# Changing a nanobody against ribosome hibernation promoting factor

The target was ribosome hibernation promoting factor from a candidate division Zixibacteria bacterium.

Target sequence: MKVNITARHFDLTDELRARVEDEVEKLKRYFDHIISANAVLAVEGYRHMAEISVKVSRSTLTGTGESDQMQVSIEQAMDKLTGQLKKYKGKLKDRQQKQVSREKTTIPDLTKDDDITLDY

Starting nanobody, numbered sequentially along the chain: QVQLVESGGGLVQAGGSLRLSCAASGSISDISMMGWYRQAPGKQRELVAAITGSGWPMYADSVKGRFTISRDNAKNTVYLQMNSLKPGDTAVYYCNLVQPDGYSNTEYWGQGTQVTVSS

Computed backbone of the complex, before any changes:
């Protein structure tokens, strides 16, 4: 999927852009309803910093990584983001089960993956 | 269009403190990054501190431990708390905002505010 990438203090190559987009695409293995994705890639001295965020229905989930190589920083960010996606999916499942029994105003369940109020 | 309004600059003695503010207004959507850059006479503009939309800060080595960037998302405002100021911190400080524009980015700059640190 396409990712909006903000590159600071270095030149973003087509190769690095494609790598980030490929890594974010892999997240769909864990969660189908990713609305958008953003990455901030920055260099300061020898520090390479990556922040990768995905917007899901009611939340923005973020992973970060920092190292002396941008590729390593992206991998760290993606590992953290994957963990947050798995946690989010678990919380969404719990809220769906509780919310259905408590709903006073009928809000149609539009899909199998509909939005439910989350504590986040 | 986004407008950036800076405040808090001025003259201060070495060892003193200042707090810069930058309020963003106008057509604001998701913000990728906000931050502060500075430029002394005859020098290139350099990063001082920046903060991502999620609140992850970064700092130039020259200001780590002395400066703190923070953000108020409700007000679209970024602050720079500058402590233990040195004459070498004398510069024009510029607010910067980057926001997504499709698969590209649009960057905005403030007018700059002078910070002068006397010895």
């Amino acid at each position: 999927m396409k990712v909006n990438i903000t590159a600071r203090h270095f030149d973003l190559t087509d190769e690095l852009r494609a790598r980030v987009e490929d890594e974010v695409e892999k997240l769909k293995r864990y969660f189908d309803h990713i609305i958008s994705a953003n990455a901030v890639l920055a260099v300061e001295g020898y520090r390479h910093m990556a922040e990768i965020s995905v917007k899901v229905s009611r939340s923005t989930l973020t992973g970060t990584g920092e190292s002396d190589q941008m590729q390593v920083s992206i991998e760290q960010a993606m590992d953290k983001l994957t963990g947050q996606l798995k946690k989010y999916k678990g919380k969404l499942k719990d809220r769906q089960q509780k919310q259905v029994s408590r709903e006073k105003t009928t809000i149609p369940d539009l899909t199998k993956d509909d939005d439910i109020t989350l504590d986040y | 269009q986004v407008q950036l309004v800076e405040s808090g600059g001025g003259l201060v003695q070495a060892g003193g403190s200042l707090r810069l503010s930058c309020a963003a207004s106008g057509s604001i959507s998701d913000i990728s990054m906000m931050g502060w850059y500075r430029q002394a006479p005859g020098k290139q503009r350099e990063l001082v501190a920046a903060i991502t939309g999620s609140g992850w800060p970064m700092y130039a080595d020259s200001v780590k431990g002395r400066f703190t960037i923070s953000r108020d998302n409700a007000k679209n405002t970024v602050y720079l708390q500058m402590n233990s100021l040195k004459p070498g911190d004398t510069a024009v400080y510029y607010c910067n905002l980057v926001q997504p524009d499709g698969y590209s980015n649009t960057e905005y700059w403030g007018q700059g505010t002078q910070v002068t640190v006397s010895s």

All structures and outcomes here were computed, and none was checked by experiment.

## W56F + S104Y

The W56F + S104Y variant scored about level with the starting design. In CDR2, the smaller Phe56 kept the tryptophan's packing against target Met49, Glu51 and Thr64 but lost Ala50. In CDR3, Ser104 had made a backbone hydrogen bond to target Asn4, which Tyr104 only grazed. Neither original side chain seemed essential, and the starting design remained the current lead.

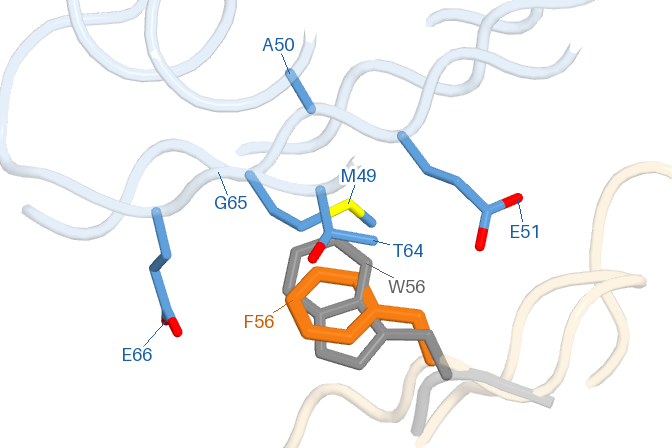
W56F near target Met49, Glu51 and Thr64, with the old side chain gray, the new one orange and target residues blue. The close-ups each come from a single predicted structure, whose polar contacts are dashed; the text follows the consensus of the predictions, so the two can differ.

## W56M + Y59K

With W56M + Y59K, both in CDR2, the nanobody was expected to be a stronger binder. Met56 covered less than tryptophan had, retaining target Met49 and Thr64, while binder Met58 gained packing against target Glu44. Lys59, like the tyrosine, hardly reached target Glu44 and Arg47. A flexible hydrophobic chain may have suited this strand surface, though either change could have been responsible. This variant became the current lead.

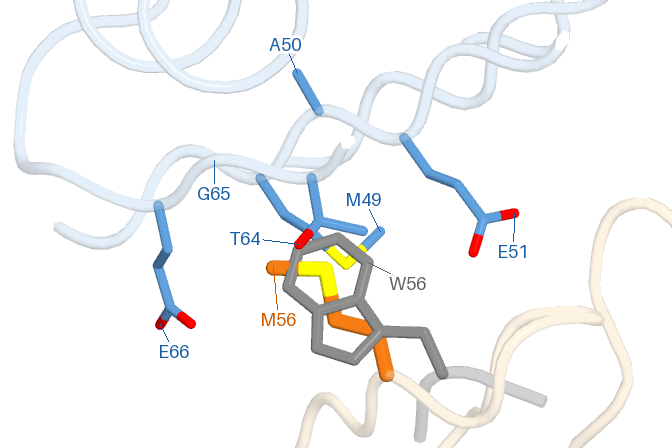
W56M beside target Met49, Ala50, Glu51 and Thr64.

## K59T + N96D

K59T + N96D scored above the current lead and replaced it. At the base of CDR3, Asp96 turned the asparagine's hydrogen bond with target Arg8 into a salt bridge, adding charge attraction with little change in shape. Thr59 in CDR2 remained marginal to the interface but removed a positive charge near target Arg47. Binder Pro100 and Asn105 also picked up contacts with target Asn4. The salt bridge was a plausible cause, but it was not tested alone.

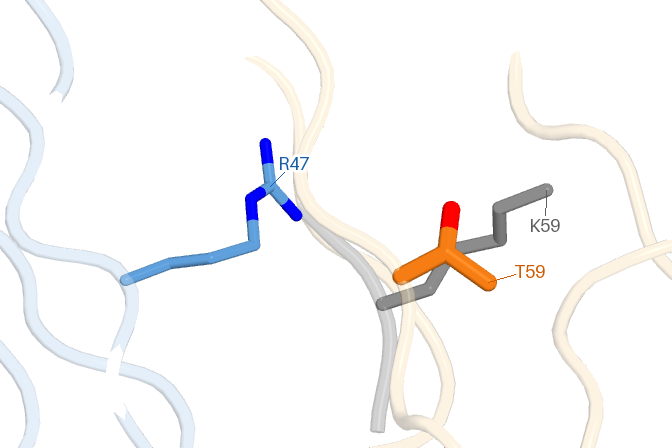
K59T near target Arg47.

## I31Q

The CDR1 change I31Q was expected to give a much weaker binder and was dropped. Ile31 had no stable target contact, whereas Gln31 packed against target Asn38 and hydrogen-bonded to it. However, binder Ser32 lost its packing and hydrogen bond with target Thr6, and binder Asn105 lost its bond to target Asn4. The new contact apparently drew the loop away from a better arrangement.

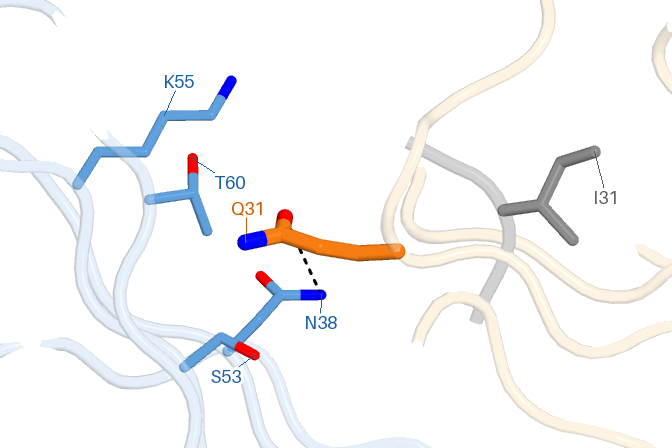
I31Q with target Asn38, Ser53 and Lys55.

## M58Y + E107Y

M58Y + E107Y scored far below the current lead. Met58 in CDR2 had lain across target Ala42, Val43, Glu44 and Met49, and Glu107 in CDR3 had formed a salt bridge with target Arg8. The variant could not be placed reliably on the target. A rigid ring may have fitted poorly at 58, and tyrosine could not supply the charge at 107.

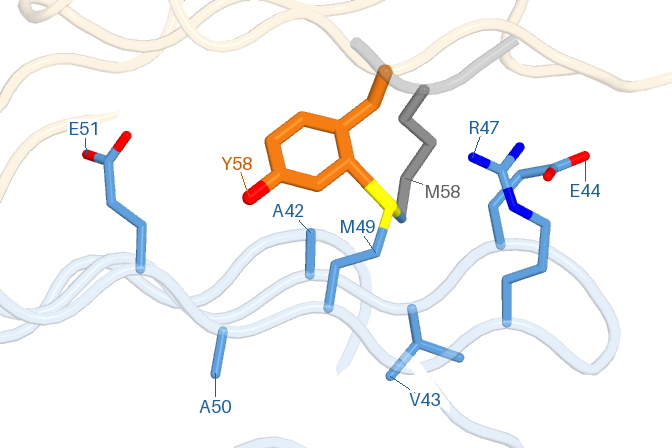
M58Y with target Ala42, Val43, Glu44 and Met49.

## T59Y + E107D

A much weaker binder was expected from T59Y + E107D. Tyr59 in CDR2 made a backbone hydrogen bond to target Arg47. Asp107 in CDR3 kept the glutamate's charge but lost the salt bridge to target Arg8, merely brushing His9. CDR1 also shifted: binder Ile31 engaged target Asn4, Thr6 and Asn38, while binder Ser32 left Thr6. Aspartate, one carbon shorter, probably lacked the reach, although the return to tyrosine at 59 may also have contributed.

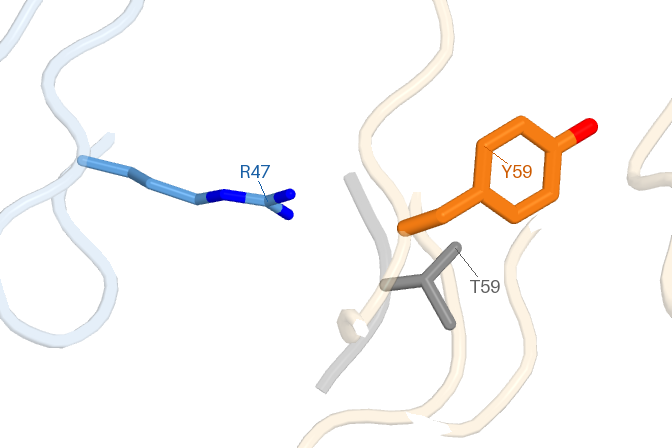
T59Y near target Arg47.

## S32L + S54R

The S32L + S54R variant scored far below the current lead. Both serines had made hydrogen bonds, Ser32 in CDR1 to target Thr6 and Ser54 in CDR2 to target Glu51. Leu32 instead rested against target Asn38, and Arg54 packed on target Glu51 and Thr62 without forming a salt bridge. Binder Val98 and Pro100 lost their packing too. Opposite charges did not guarantee a pairing, and the larger side chains may have disturbed a close fit.

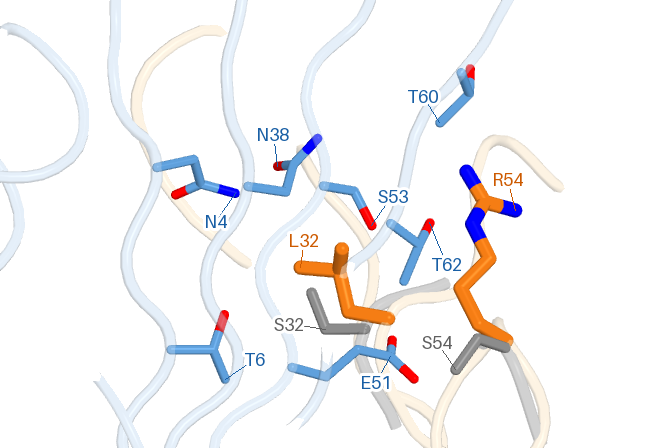
S32L and S54R among target Thr6, Asn38, Glu51 and Thr62.

## D30W + T52N

D30W + T52N was expected to make a far weaker binder. Asp30 in CDR1 had formed a salt bridge with target Lys55, while Thr52 in CDR2 had packed against target Met49 and Glu51 and hydrogen-bonded to the latter. No dependable pose emerged. Tryptophan removed the charge and asparagine lacked threonine's compact, branched shape, so either could have mattered.

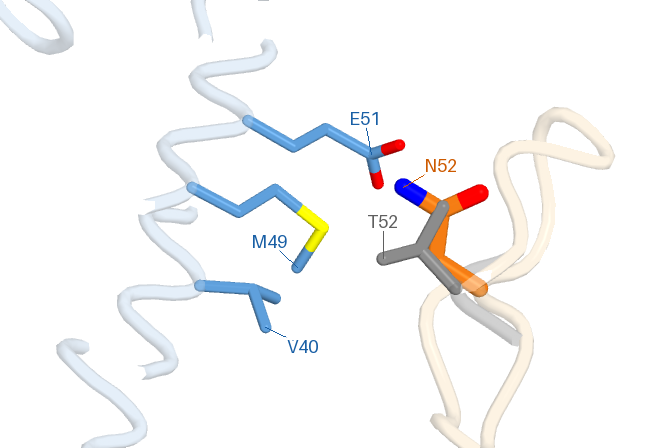
T52N, laid onto the earlier design's pose, with target Val40, Met49 and Glu51.

## G102L

On its own, G102L scored below the current lead. Gly102 in CDR3 had made a backbone hydrogen bond to target Lys2, whereas Leu102 only skimmed target Asn4. Binder Tyr103 lost its packing on Lys2, and binder Asn105 its bond to Asn4. Glycine's small size and backbone freedom probably let the loop approach the target's first strand.

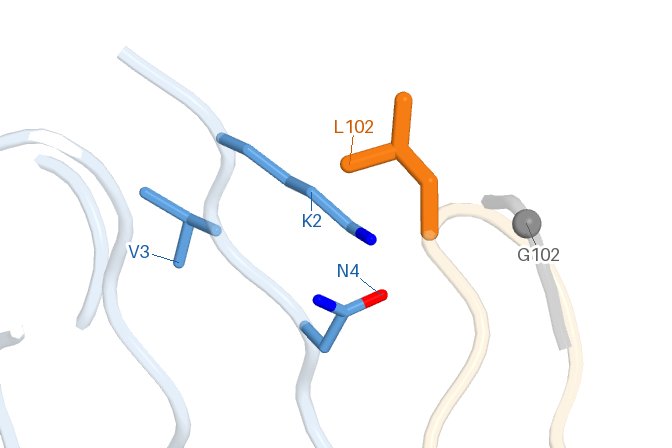
G102L near target Lys2, Val3 and Asn4, with the old binder laid onto the new pose.

## S32I + V98W

For S32I + V98W, the expectation was a much weaker binder. Ser32 in CDR1 and Val98 in CDR3 had both packed against target Thr6, with the valine also touching target Arg8. The model found no convincing placement for the variant. Enlarging both residues may have crowded this patch, and isoleucine could not replace serine's hydrogen bond.

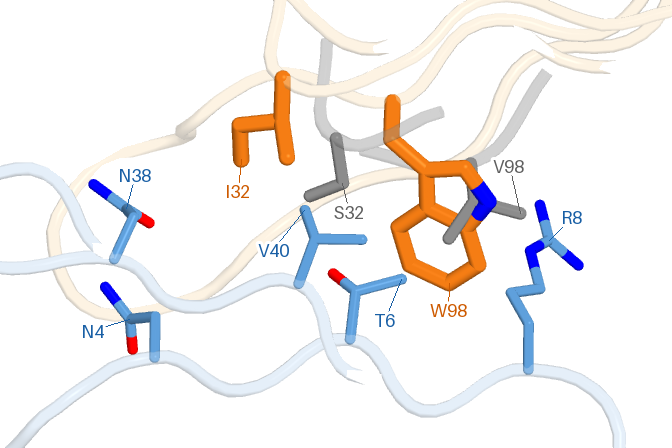
S32I and V98W around target Thr6, Arg8, Asn38 and Val40.

## T52G + Y103K

T52G + Y103K fell far below the current lead in score, and its pose was uncertain. Glycine removed the CDR2 side chain that had packed on target Met49 and bonded to Glu51. In CDR3, lysine replaced a ring resting on target Lys2, possibly bringing like charges together. The two effects could not be separated.

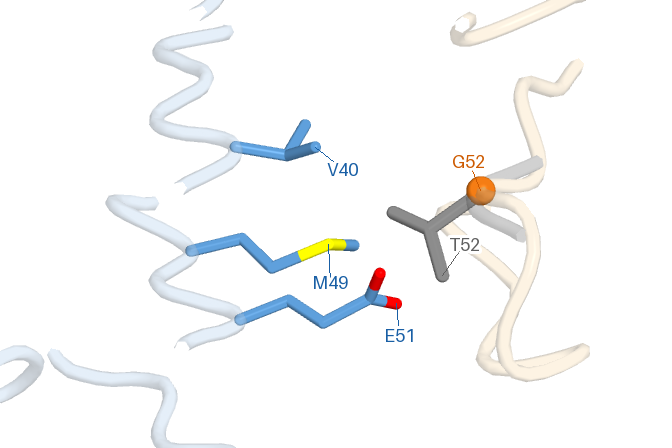
T52G beside target Val40, Met49 and Glu51.

## S32R + N105S

The S32R + N105S variant scored about the same as the current lead, which stayed in place. Arg32 in CDR1 gave up serine's hydrogen bond to target Thr6, but bonded to Asn4 and packed across Thr6, Asn38 and Val40. In CDR3, Asn105 had bonded to target Asn4, Thr6 and the Ile5 backbone; Ser105 kept only the Thr6 bond. Gains and losses may have cancelled. Position 32 could evidently hold a long, flexible polar residue, at least alongside Ser105.

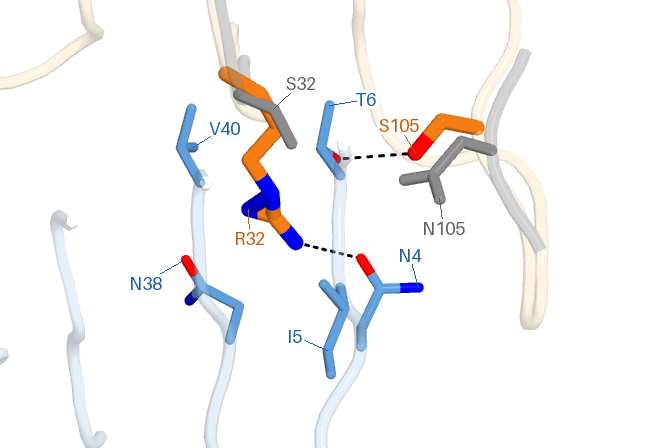
S32R and N105S with target Asn4, Ile5, Thr6, Asn38 and Val40.

## S54N + P100T

S54N + P100T was expected to be a weaker binder. Asn54 in CDR2 preserved the hydrogen bond to target Glu51 and added packing there. Thr100 in CDR3 kept proline's packing on target Asn4 and added a hydrogen bond. These contacts did not explain the decline, though losing proline's rigidity might have.

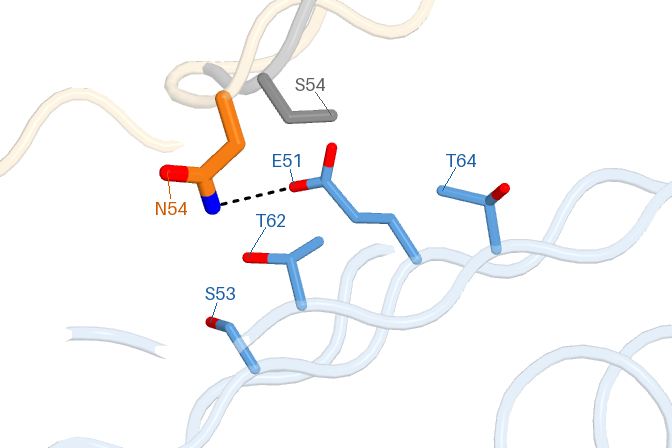
S54N near target Glu51, Ser53, Thr62 and Thr64.

## S32G + P100T

Combining S32G + P100T gave a variant that scored far below the current lead and had no trustworthy pose. Glycine removed the CDR1 hydroxyl that had bonded to target Thr6, while threonine again replaced the CDR3 proline beside target Asn4. Both changes could have loosened their loops. The steeper fall than with S54N + P100T suggested a role for Ser32, without isolating it.

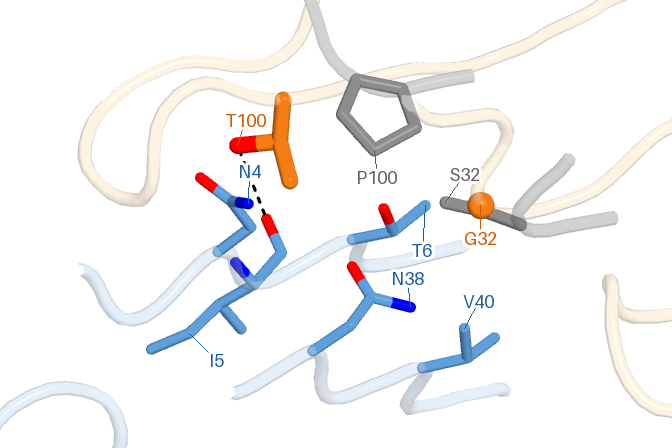
S32G and P100T with target Asn4, Ile5 and Thr6.

## Y103F

Y103F was expected to bind about as well as the current lead and was not adopted. Tyr103 in CDR3 had packed against target Lys2, which Phe103 scarcely reached. In this arrangement of the loop, the hydroxyl and the Lys2 contact seemed to contribute little.

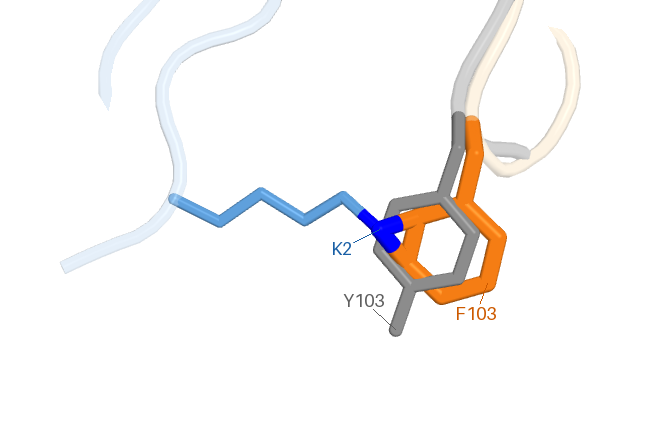
Y103F beside target Lys2.

## N105Q

N105Q was expected to be a stronger binder, and it became the current lead. Gln105 in CDR3 lost the asparagine's hydrogen bonds to target Asn4, Ile5 and Thr6, keeping only the packing on Thr6. The surrounding loop rearranged, however. Binder Gly102 now used its backbone to bond with target Asn4 and the Ile5 backbone, and binder Tyr103 moved from target Lys2 onto Ile5. The longer side chain probably helped indirectly, by favoring backbone pairing along the target strand.

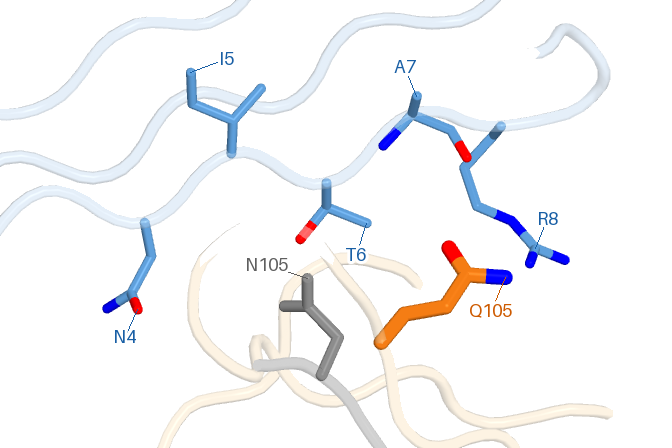
N105Q alongside target Asn4, Ile5, Thr6, Ala7 and Arg8.

## Y103G

Y103G scored below the current lead. In the rearranged CDR3, Tyr103 had packed against target Ile5 and the helix residues Arg17 and Glu21, hydrogen-bonding to Glu21. Gly103 made only glancing contact with Arg17, and binder Gly102 lost its backbone bonds to target Asn4 and Ile5. A new bond from binder Gln105 to the target's Ala7 backbone did not compensate. The ring appeared to anchor the loop between strand and helix.

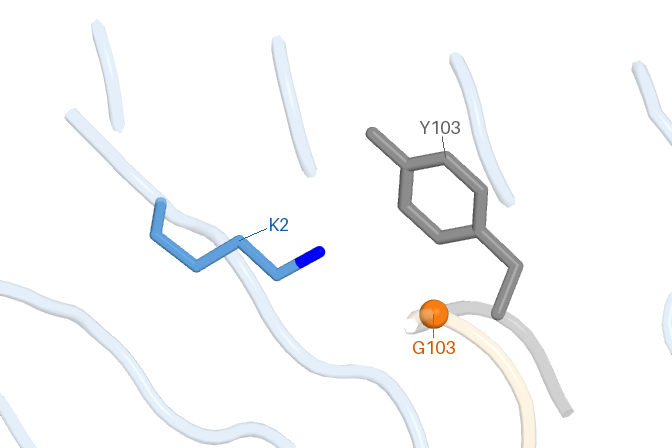
Y103G near target Lys2, with the old binder laid onto the new pose.

## I31Q + M33F

The CDR1 pair I31Q + M33F was expected to yield a far weaker binder. Phe33 extended methionine's packing on target Arg8 to Val40, Ala42 and Met49. Gln31 packed on target Asn38 and made a backbone bond to Thr6. Yet binder Ser32 again lost Thr6, and binder Gly102 lost its bond to target Asn4. Since I31Q alone had done similar damage in an earlier lead, the effect of Phe33 remained unclear.

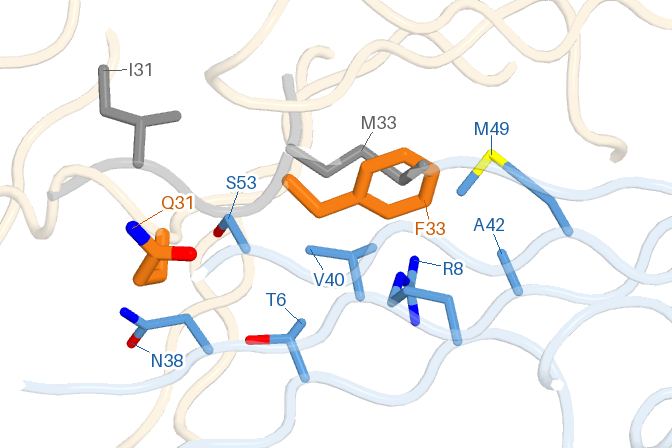
I31Q and M33F with target Thr6, Arg8, Asn38, Val40, Ala42 and Met49.

## The final design

The best design carried W56M + Y59T + N96D + N105Q. It scored far above the starting nanobody, and its interface was predicted with confidence.

Final sequence: QVQLVESGGGLVQAGGSLRLSCAASGSISDISMMGWYRQAPGKQRELVAAITGSGMPMTADSVKGRFTISRDNAKNTVYLQMNSLKPGDTAVYYCDLVQPDGYSQTEYWGQGTQVTVSS

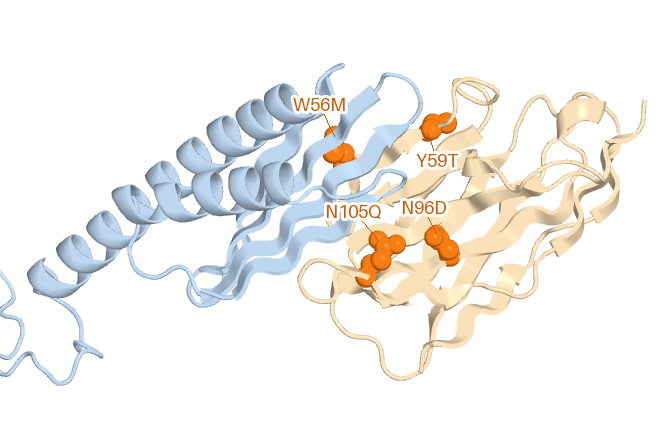
The final complex, with the target pale blue, the binder pale orange and side chains that differ from the start as orange spheres.

## What the predictions favored

The predictions favored acidic partners for target Arg8: Asp96 and the longer Glu107 on the binder. Framework Tyr37, never varied, bonded to target Arg8 and His9. Along the target's first strand, they favored Ser32 against Thr6 and a CDR3 combining Pro100, Gly102 for close backbone pairing, a ring at 103 reaching toward the helix, and Gln105.

On the sheet around target Met49, the preferred binder residues were flexible methionines at 56 and 58, with the small hydroxyl-bearing Thr52 and Ser54 bonding to target Glu51. Several of these preferences rested on paired changes and were therefore tentative.

The predictions argued against glutamine at binder position 31, leucine at 102 and glycine at 103. Pairs that shortened or neutralized Glu107, replaced Thr52 or Pro100, or put a branched hydrophobic residue at 32 also fared poorly. Added contacts often failed to help, especially when they displaced neighboring residues from the target's first strand.